# Substitutions in a nanobody against a Dickeya acetyltransferase

The binder covers a patch of a GNAT-family acetyltransferase from Dickeya where a helix, neighbouring loops and exposed strands present hydrophobic side chains, acidic residues and backbone groups. No binding was measured, and every structure and outcome here is a computational prediction.

Target sequence: MMERLSHHNMIEYYQQHALFWDSERHHEILTTNDTTTIYYNDEIIGFFCLKTDINASFCWIKDLQLYPEWRNYGIGKWVLETIESTCRQQHLCWLRLCVFINSPALALYYRHGFVLVDENTGILRLEKQLSSSCPVNRQEK

Starting nanobody: QVQLQESGGGLVQAGGSLRLSCAVSGISVSTSVMYWYRQAPGKQRELVAIILSSGQASYADSAKGRFTISRDNTKNTVYLQMDNLKPEDTAVYYCNAFRRRAHYWGQGTQVTVSS

Predicted starting complex, target first:
Amino acid sequence: MMERLSHHNMIEYYQQHALFWDSERHHEILTTNDTTTIYYNDEIIGFFCLKTDINASFCWIKDLQLYPEWRNYGIGKWVLETIESTCRQQHLCWLRLCVFINSPALALYYRHGFVLVDENTGILRLEKQLSSSCPVNRQEK
Amino acid sequence: QVQLQESGGGLVQAGGSLRLSCAVSGISVSTSVMYWYRQAPGKQRELVAIILSSGQASYADSAKGRFTISRDNTKNTVYLQMDNLKPEDTAVYYCNAFRRRAHYWGQGTQVTVSS
């Protein structure tokens, strides 16, 4: 189950940042957004979850998880590039995510052109502009 | 006007130490997210260390265990202590501040580590 993988990978970070893990809310996020399973040789190795808003021209990476044994093979880079390509094909202007400051993925995001746009209690909101002529950056409700 | 000025770079032999400073004016380091980046010739600029306004810090794998980011709020200055330096640490080191949705860059300071 994808929520169980997210919980397993993230619970230590939530505890380190004094956050409560709400399994029902997380499951709702995964089922109400565009969630994609990642396969390698017919084996499930992870998933990612996207929330797209065409009108505001953004895509949120709501969750991106790999099983621990599949990390450090460059899969995270490949997944991120695939997501970015998909968003460009949909003509979306903004790609967004949140990441904990102590996440090993932080350097990957910075190398791929994400920039910090907000910080709260060790949670970094990162954003990448996908087009040079984007309209006014709209706030989420 | 926000200004960041790096200093403390230089030539050092492998195994040596340097302390970089980033003097900041126009914004407070105590309420900012502060970064050290580096860029070697012909390479992409890479994250070295980050420190949040809370004081929580994180490091790139290449820096972990050897480099320490810190700050002095009364001097409005951020530091990078670099120990056990290696030739692959040779780069221009840049300070960056993030506050109120804006990033500010210093001009950089050269660090050269000879074998």

Numbering runs sequentially along each chain, without an antibody scheme. Each step makes one substitution in the parent sequence, the best design so far.

## Step 1. Leu52Ile

If Leu52Ile is the only difference from the parent sequence, does predicted binding stay the same?

No, it increases, and Ile52 is carried forward. This CDR2 residue still rests against target Ile101 and Glu119 but loses touch with target Gly122. Its branching may fit this parent better, although the contacts offer no clear explanation.

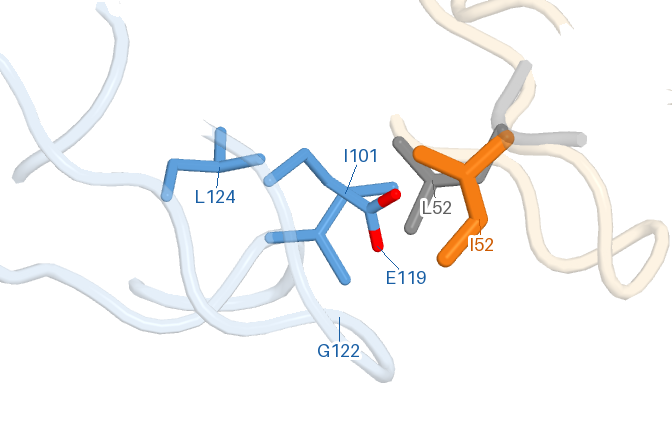
Leu52Ile, with the old side chain gray, the new one orange, and target Ile101, Glu119, Gly122 and Leu124 blue. These views use one predicted model apiece and draw its polar contacts as dashes; a bond that most other predictions lack is treated as absent in the text.

## Step 2. Ser58Asn

In deciding what to keep, should we expect Ser58Asn to bind worse than the parent sequence?

No, it should bind better, and Asn58 is kept. Serine in this CDR2 position touches target Ile101 and hydrogen-bonds to its backbone. The longer asparagine does both, adds a bond to the backbone of target Ser103 and reaches target Leu106.

Elsewhere, binder His103 gains contact with target Val115, while binder Tyr35, Gln44 and Leu47 lose their links to target Leu116, Arg111 and Leu106, respectively. The amide's fit to the loop plausibly outweighs those losses.

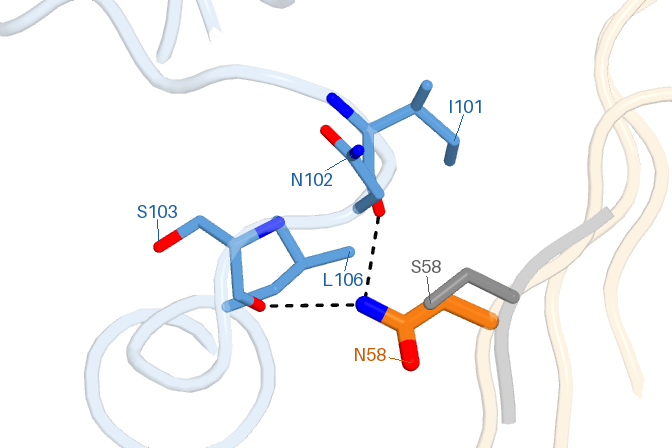
Ser58Asn beside target Ile101, Asn102, Ser103 and Leu106.

## Step 3. Phe98Leu

Does Phe98Leu improve predicted binding?

No, it is a large regression, so Phe98 stays. The CDR3 ring spans target Leu116, Val117 and Asp118, whereas leucine reaches only the first two. Binder Tyr35 regains target Leu116, and binder Arg101 approaches target Arg125, another positive charge. Reduced coverage and repulsion may matter in this parent, but neither is established as the cause.

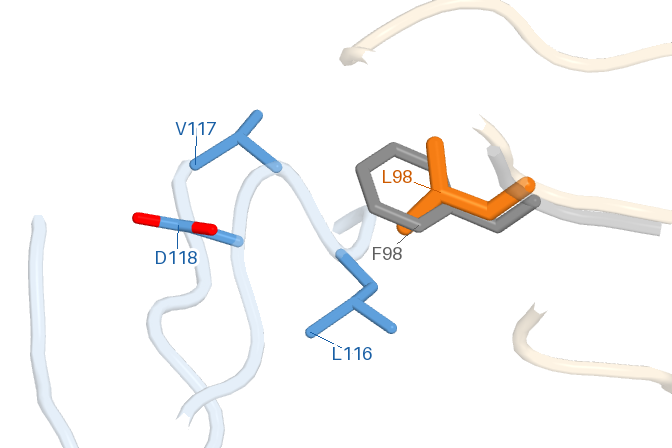
Phe98Leu beside target Leu116, Val117 and Asp118.

## Step 4. Arg101Lys

Does Arg101Lys push the modelled affinity up or down?

Neither, it seems, and Arg101 remains. This CDR3 arginine only grazes target Val117, while lysine forms a salt bridge with target Asp118. The pairing may simply repay the cost of taking both charges away from water.

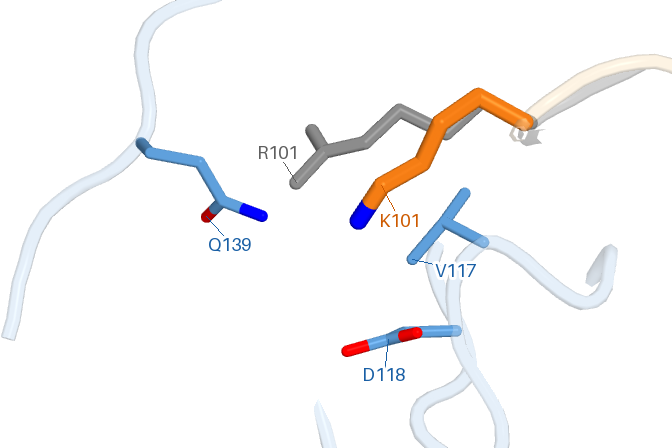
Arg101Lys with target Val117, Asp118 and Gln139.

## Step 5. Asn58Leu

With Asn58Leu as the sole change, is binding expected to hold steady?

No, it is predicted to fall sharply, and Asn58 stays. No reliable bound arrangement emerges, so the new contacts are unknown. Leucine cannot reproduce the amide's hydrogen bonds to the backbone of target Ile101 and Ser103, which is a likely reason.

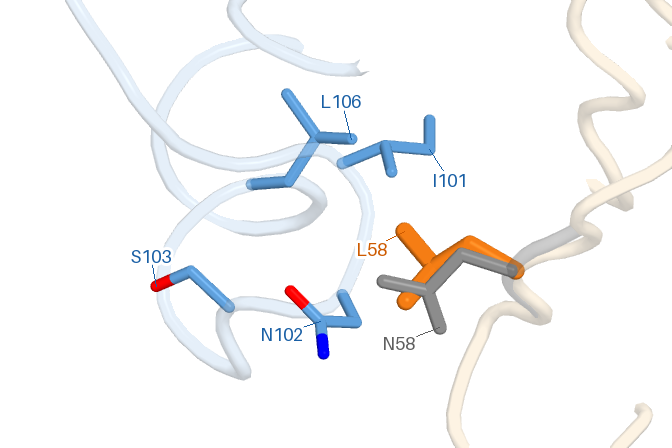
Asn58Leu with target Ile101, Asn102, Ser103 and Leu106.

## Step 6. His103Trp

Should we expect the His103Trp variant to bind worse than the parent sequence?

Yes, far worse, so it is dropped. The CDR3 histidine touches target Val115 and hydrogen-bonds to the backbone of target Leu116. Tryptophan lies against Leu116 but makes neither original interaction, and binder Phe98 loses target Asp118. The larger ring probably fits poorly at this strand.

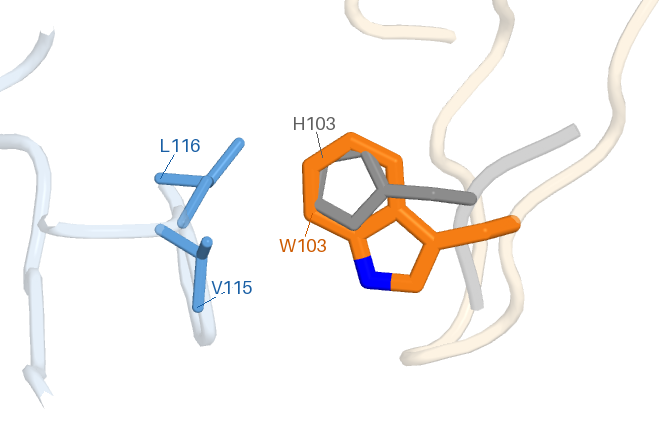
His103Trp beside target Val115 and Leu116.

## Step 7. Tyr35His

Is Tyr35His an improvement in computed binding?

Yes, and His35 joins the parent sequence. Both rings at this CDR1 position lean on target Tyr110 and hydrogen-bond to it. The smaller histidine may do so more comfortably, but the unchanged contacts do not explain the gain.

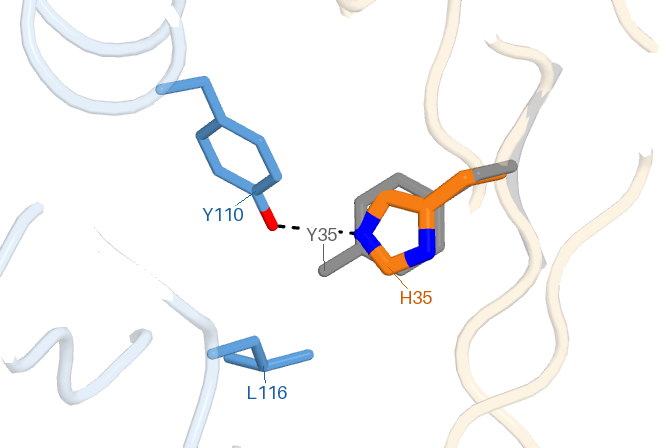
Tyr35His with target Tyr110 and Leu116.

## Step 8. Asn58Leu

With His35 in place, which way does Asn58Leu move predicted affinity?

Down, so Asn58 is retained. Leucine nestles against target Ile101, Asn102 and Leu106, but both backbone hydrogen bonds disappear. Together with step 5, this suggests that hydrophobic contact cannot replace a polar partner for this loop.

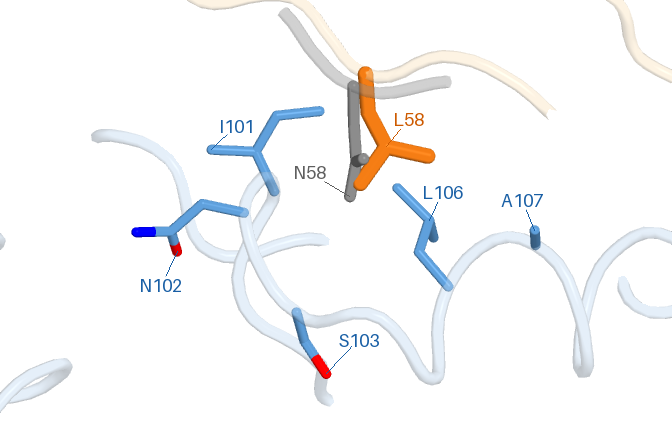
Asn58Leu beside target Ile101, Asn102, Ser103, Leu106 and Ala107.

## Step 9. Phe98Val

If only Phe98Val separates a variant from the parent sequence, does modelled binding remain the same?

Yes, roughly, and Phe98 stays. Valine keeps target Leu116 but gives up Val117 and Asp118. Meanwhile, binder His35 reaches target Leu116, binder Ser53 hydrogen-bonds to target Glu119, and binder Arg101 settles against target Val117. These additions may offset the missing ring.

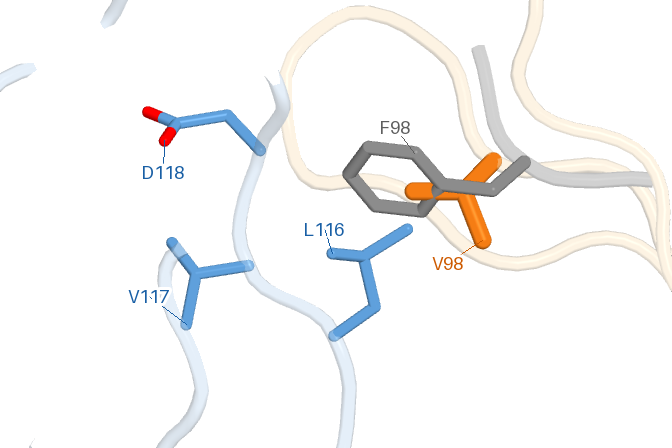
Phe98Val with target Leu116, Val117 and Asp118.

## Step 10. Ile52Leu

Is the Ile52Leu variant expected to bind less well than the parent sequence?

No, about equally, and Ile52 remains. Leucine keeps target Ile101 and Glu119 and adds Gly122 and Leu124. Since this reverses step 1 without an evident penalty, isoleucine's earlier advantage seems to depend on the rest of the binder.

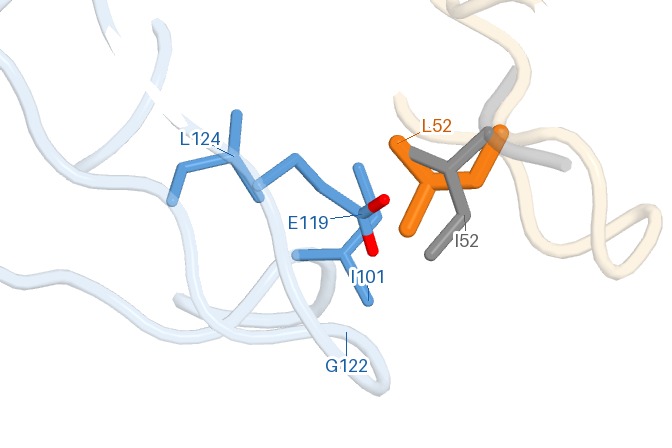
Ile52Leu beside target Ile101, Glu119, Gly122 and Leu124.

## Step 11. Phe98Leu

Does Phe98Leu improve predicted binding in the present parent sequence?

No, it is neither better nor worse, and Phe98 stays. Leucine touches only target Leu116, but binder Arg101 now meets target Val117 and forms a salt bridge with target Asp118, despite nearing target Arg125. That compensation may explain the contrast with step 3, whose parent differs only in having Tyr35.

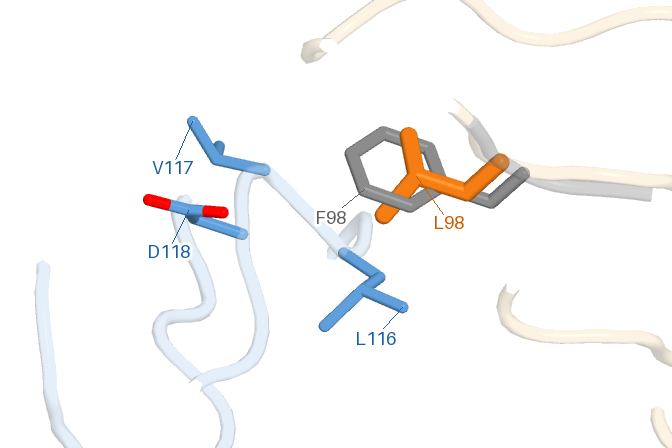
Phe98Leu with target Leu116, Val117 and Asp118.

## Step 12. Arg101Gly

Would you expect Arg101Gly to raise or lower affinity?

The prediction shows little movement, so the parent sequence stands. Arginine here hydrogen-bonds to target Gln139, while glycine makes no lasting contact. That bond apparently contributes little.

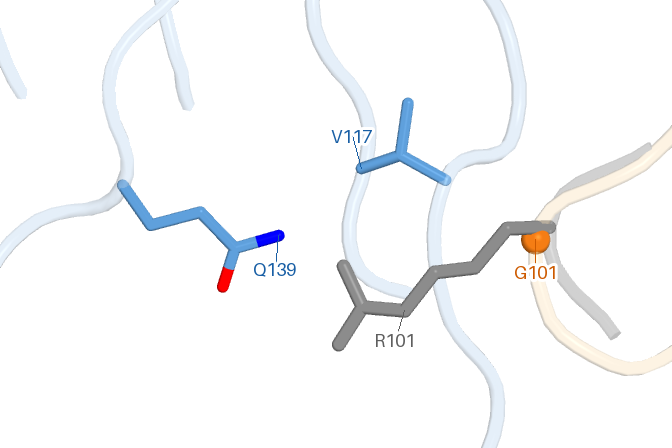
Arg101Gly with target Val117 and Gln139.

## Step 13. Arg101Thr

Does computed binding stay level when Arg101Thr is the only substitution?

Yes, approximately, and Arg101 is retained. Threonine also gives up the bond to target Gln139 and finds no steady partner, which suggests that this position is peripheral.

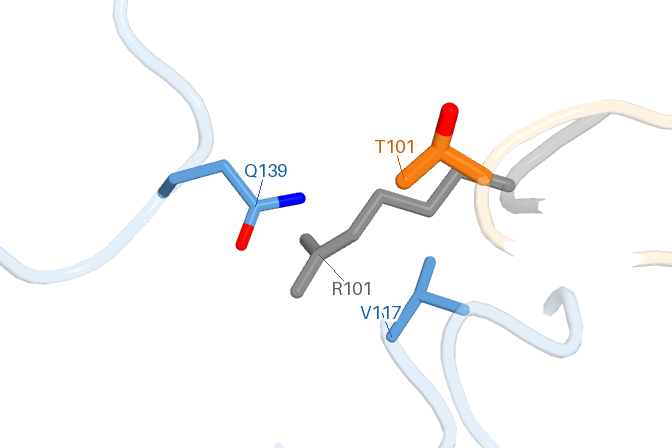
Arg101Thr with target Val117 and Gln139.

## Step 14. Val33Tyr

When choosing designs to keep, should we expect weaker binding from Val33Tyr?

Yes, much weaker, so Val33 stays. This CDR1 valine sits against target Leu116 and Glu119. Tyrosine keeps both, reaches target Leu124, and hydrogen-bonds to target Glu119 and the Gly122 backbone. Binder Arg101 gains a salt bridge with target Asp118, while binder Ile52 loses target Glu119.

These mostly added contacts do not explain the decline. One possibility is that the bulky ring crowds a space better suited to valine.

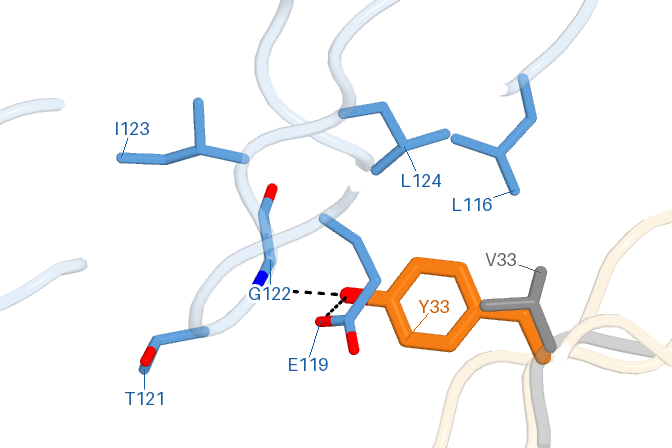
Val33Tyr among target Leu116, Glu119, Gly122 and Leu124.

## Step 15. Gln56Leu

Does Gln56Leu represent a gain in modelled binding?

No, nor a loss, and Gln56 remains. Either side chain at this CDR2 position rests on target Ile101. Glutamine's methylene groups may already supply what leucine offers.

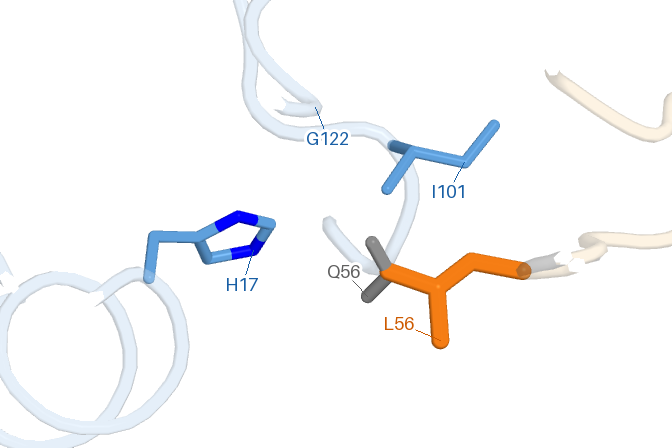
Gln56Leu with target His17, Ile101 and Gly122.

## Step 16. Phe98Tyr

In which direction does Phe98Tyr shift predicted affinity?

Neither, apparently, so Phe98 is kept. Tyrosine covers target Leu116, Val117 and Asp118 as before and adds a hydrogen bond to the Val117 backbone. That bond may merely replace one with water.

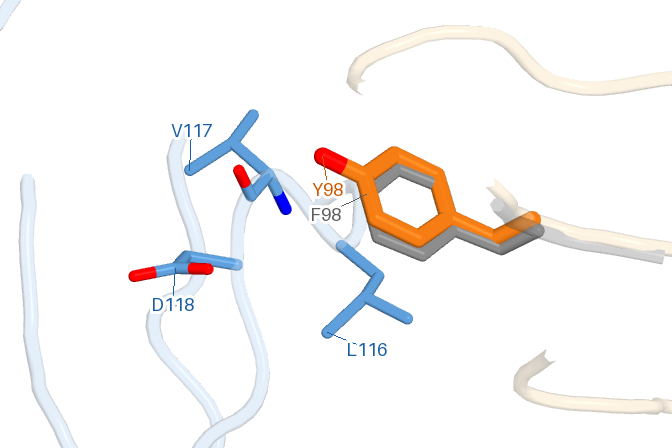
Phe98Tyr beside target Leu116, Val117 and Asp118.

## What this target wants from a binder

The best design carries Tyr35His, Leu52Ile and Ser58Asn. It has a confidently modelled interface and is predicted to bind far better than the starting nanobody.

Final sequence: QVQLQESGGGLVQAGGSLRLSCAVSGISVSTSVMHWYRQAPGKQRELVAIIISSGQANYADSAKGRFTISRDNTKNTVYLQMDNLKPEDTAVYYCNAFRRRAHYWGQGTQVTVSS

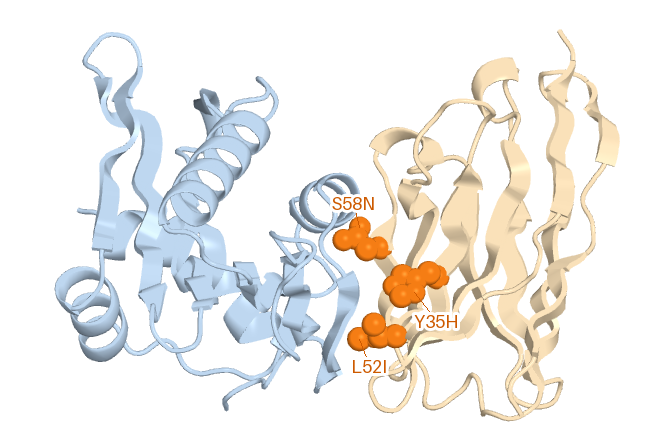
The final complex, with the target pale blue, the binder pale orange and the substituted side chains as orange spheres.

The predictions favor compact polar side chains at three binder positions: Asn58 for the backbone of target Ile101 and Ser103, His103 for the backbone of target Leu116, and His35 for target Tyr110. Around them, binder Tyr37 and Leu47 also meet Tyr110, while binder Ile50, Ile52 and Gln56 cover target Ile101. Leucine serves about equally at 52 or 56 in the final sequence.

Along the target's strand, the predictions favor a small hydrophobic residue at binder position 33. Position 98 accepts phenylalanine, tyrosine, leucine or valine with His35 present, though leucine fares badly alongside Tyr35. Binder position 101 tolerates every replacement tried.

The substitutions to avoid are leucine at 58 and bulky rings at 33 or 103. Extra contacts alone do not ensure better predicted binding, and keeping the backbone hydrogen bonds made by binder Asn58 and His103 appears to matter more.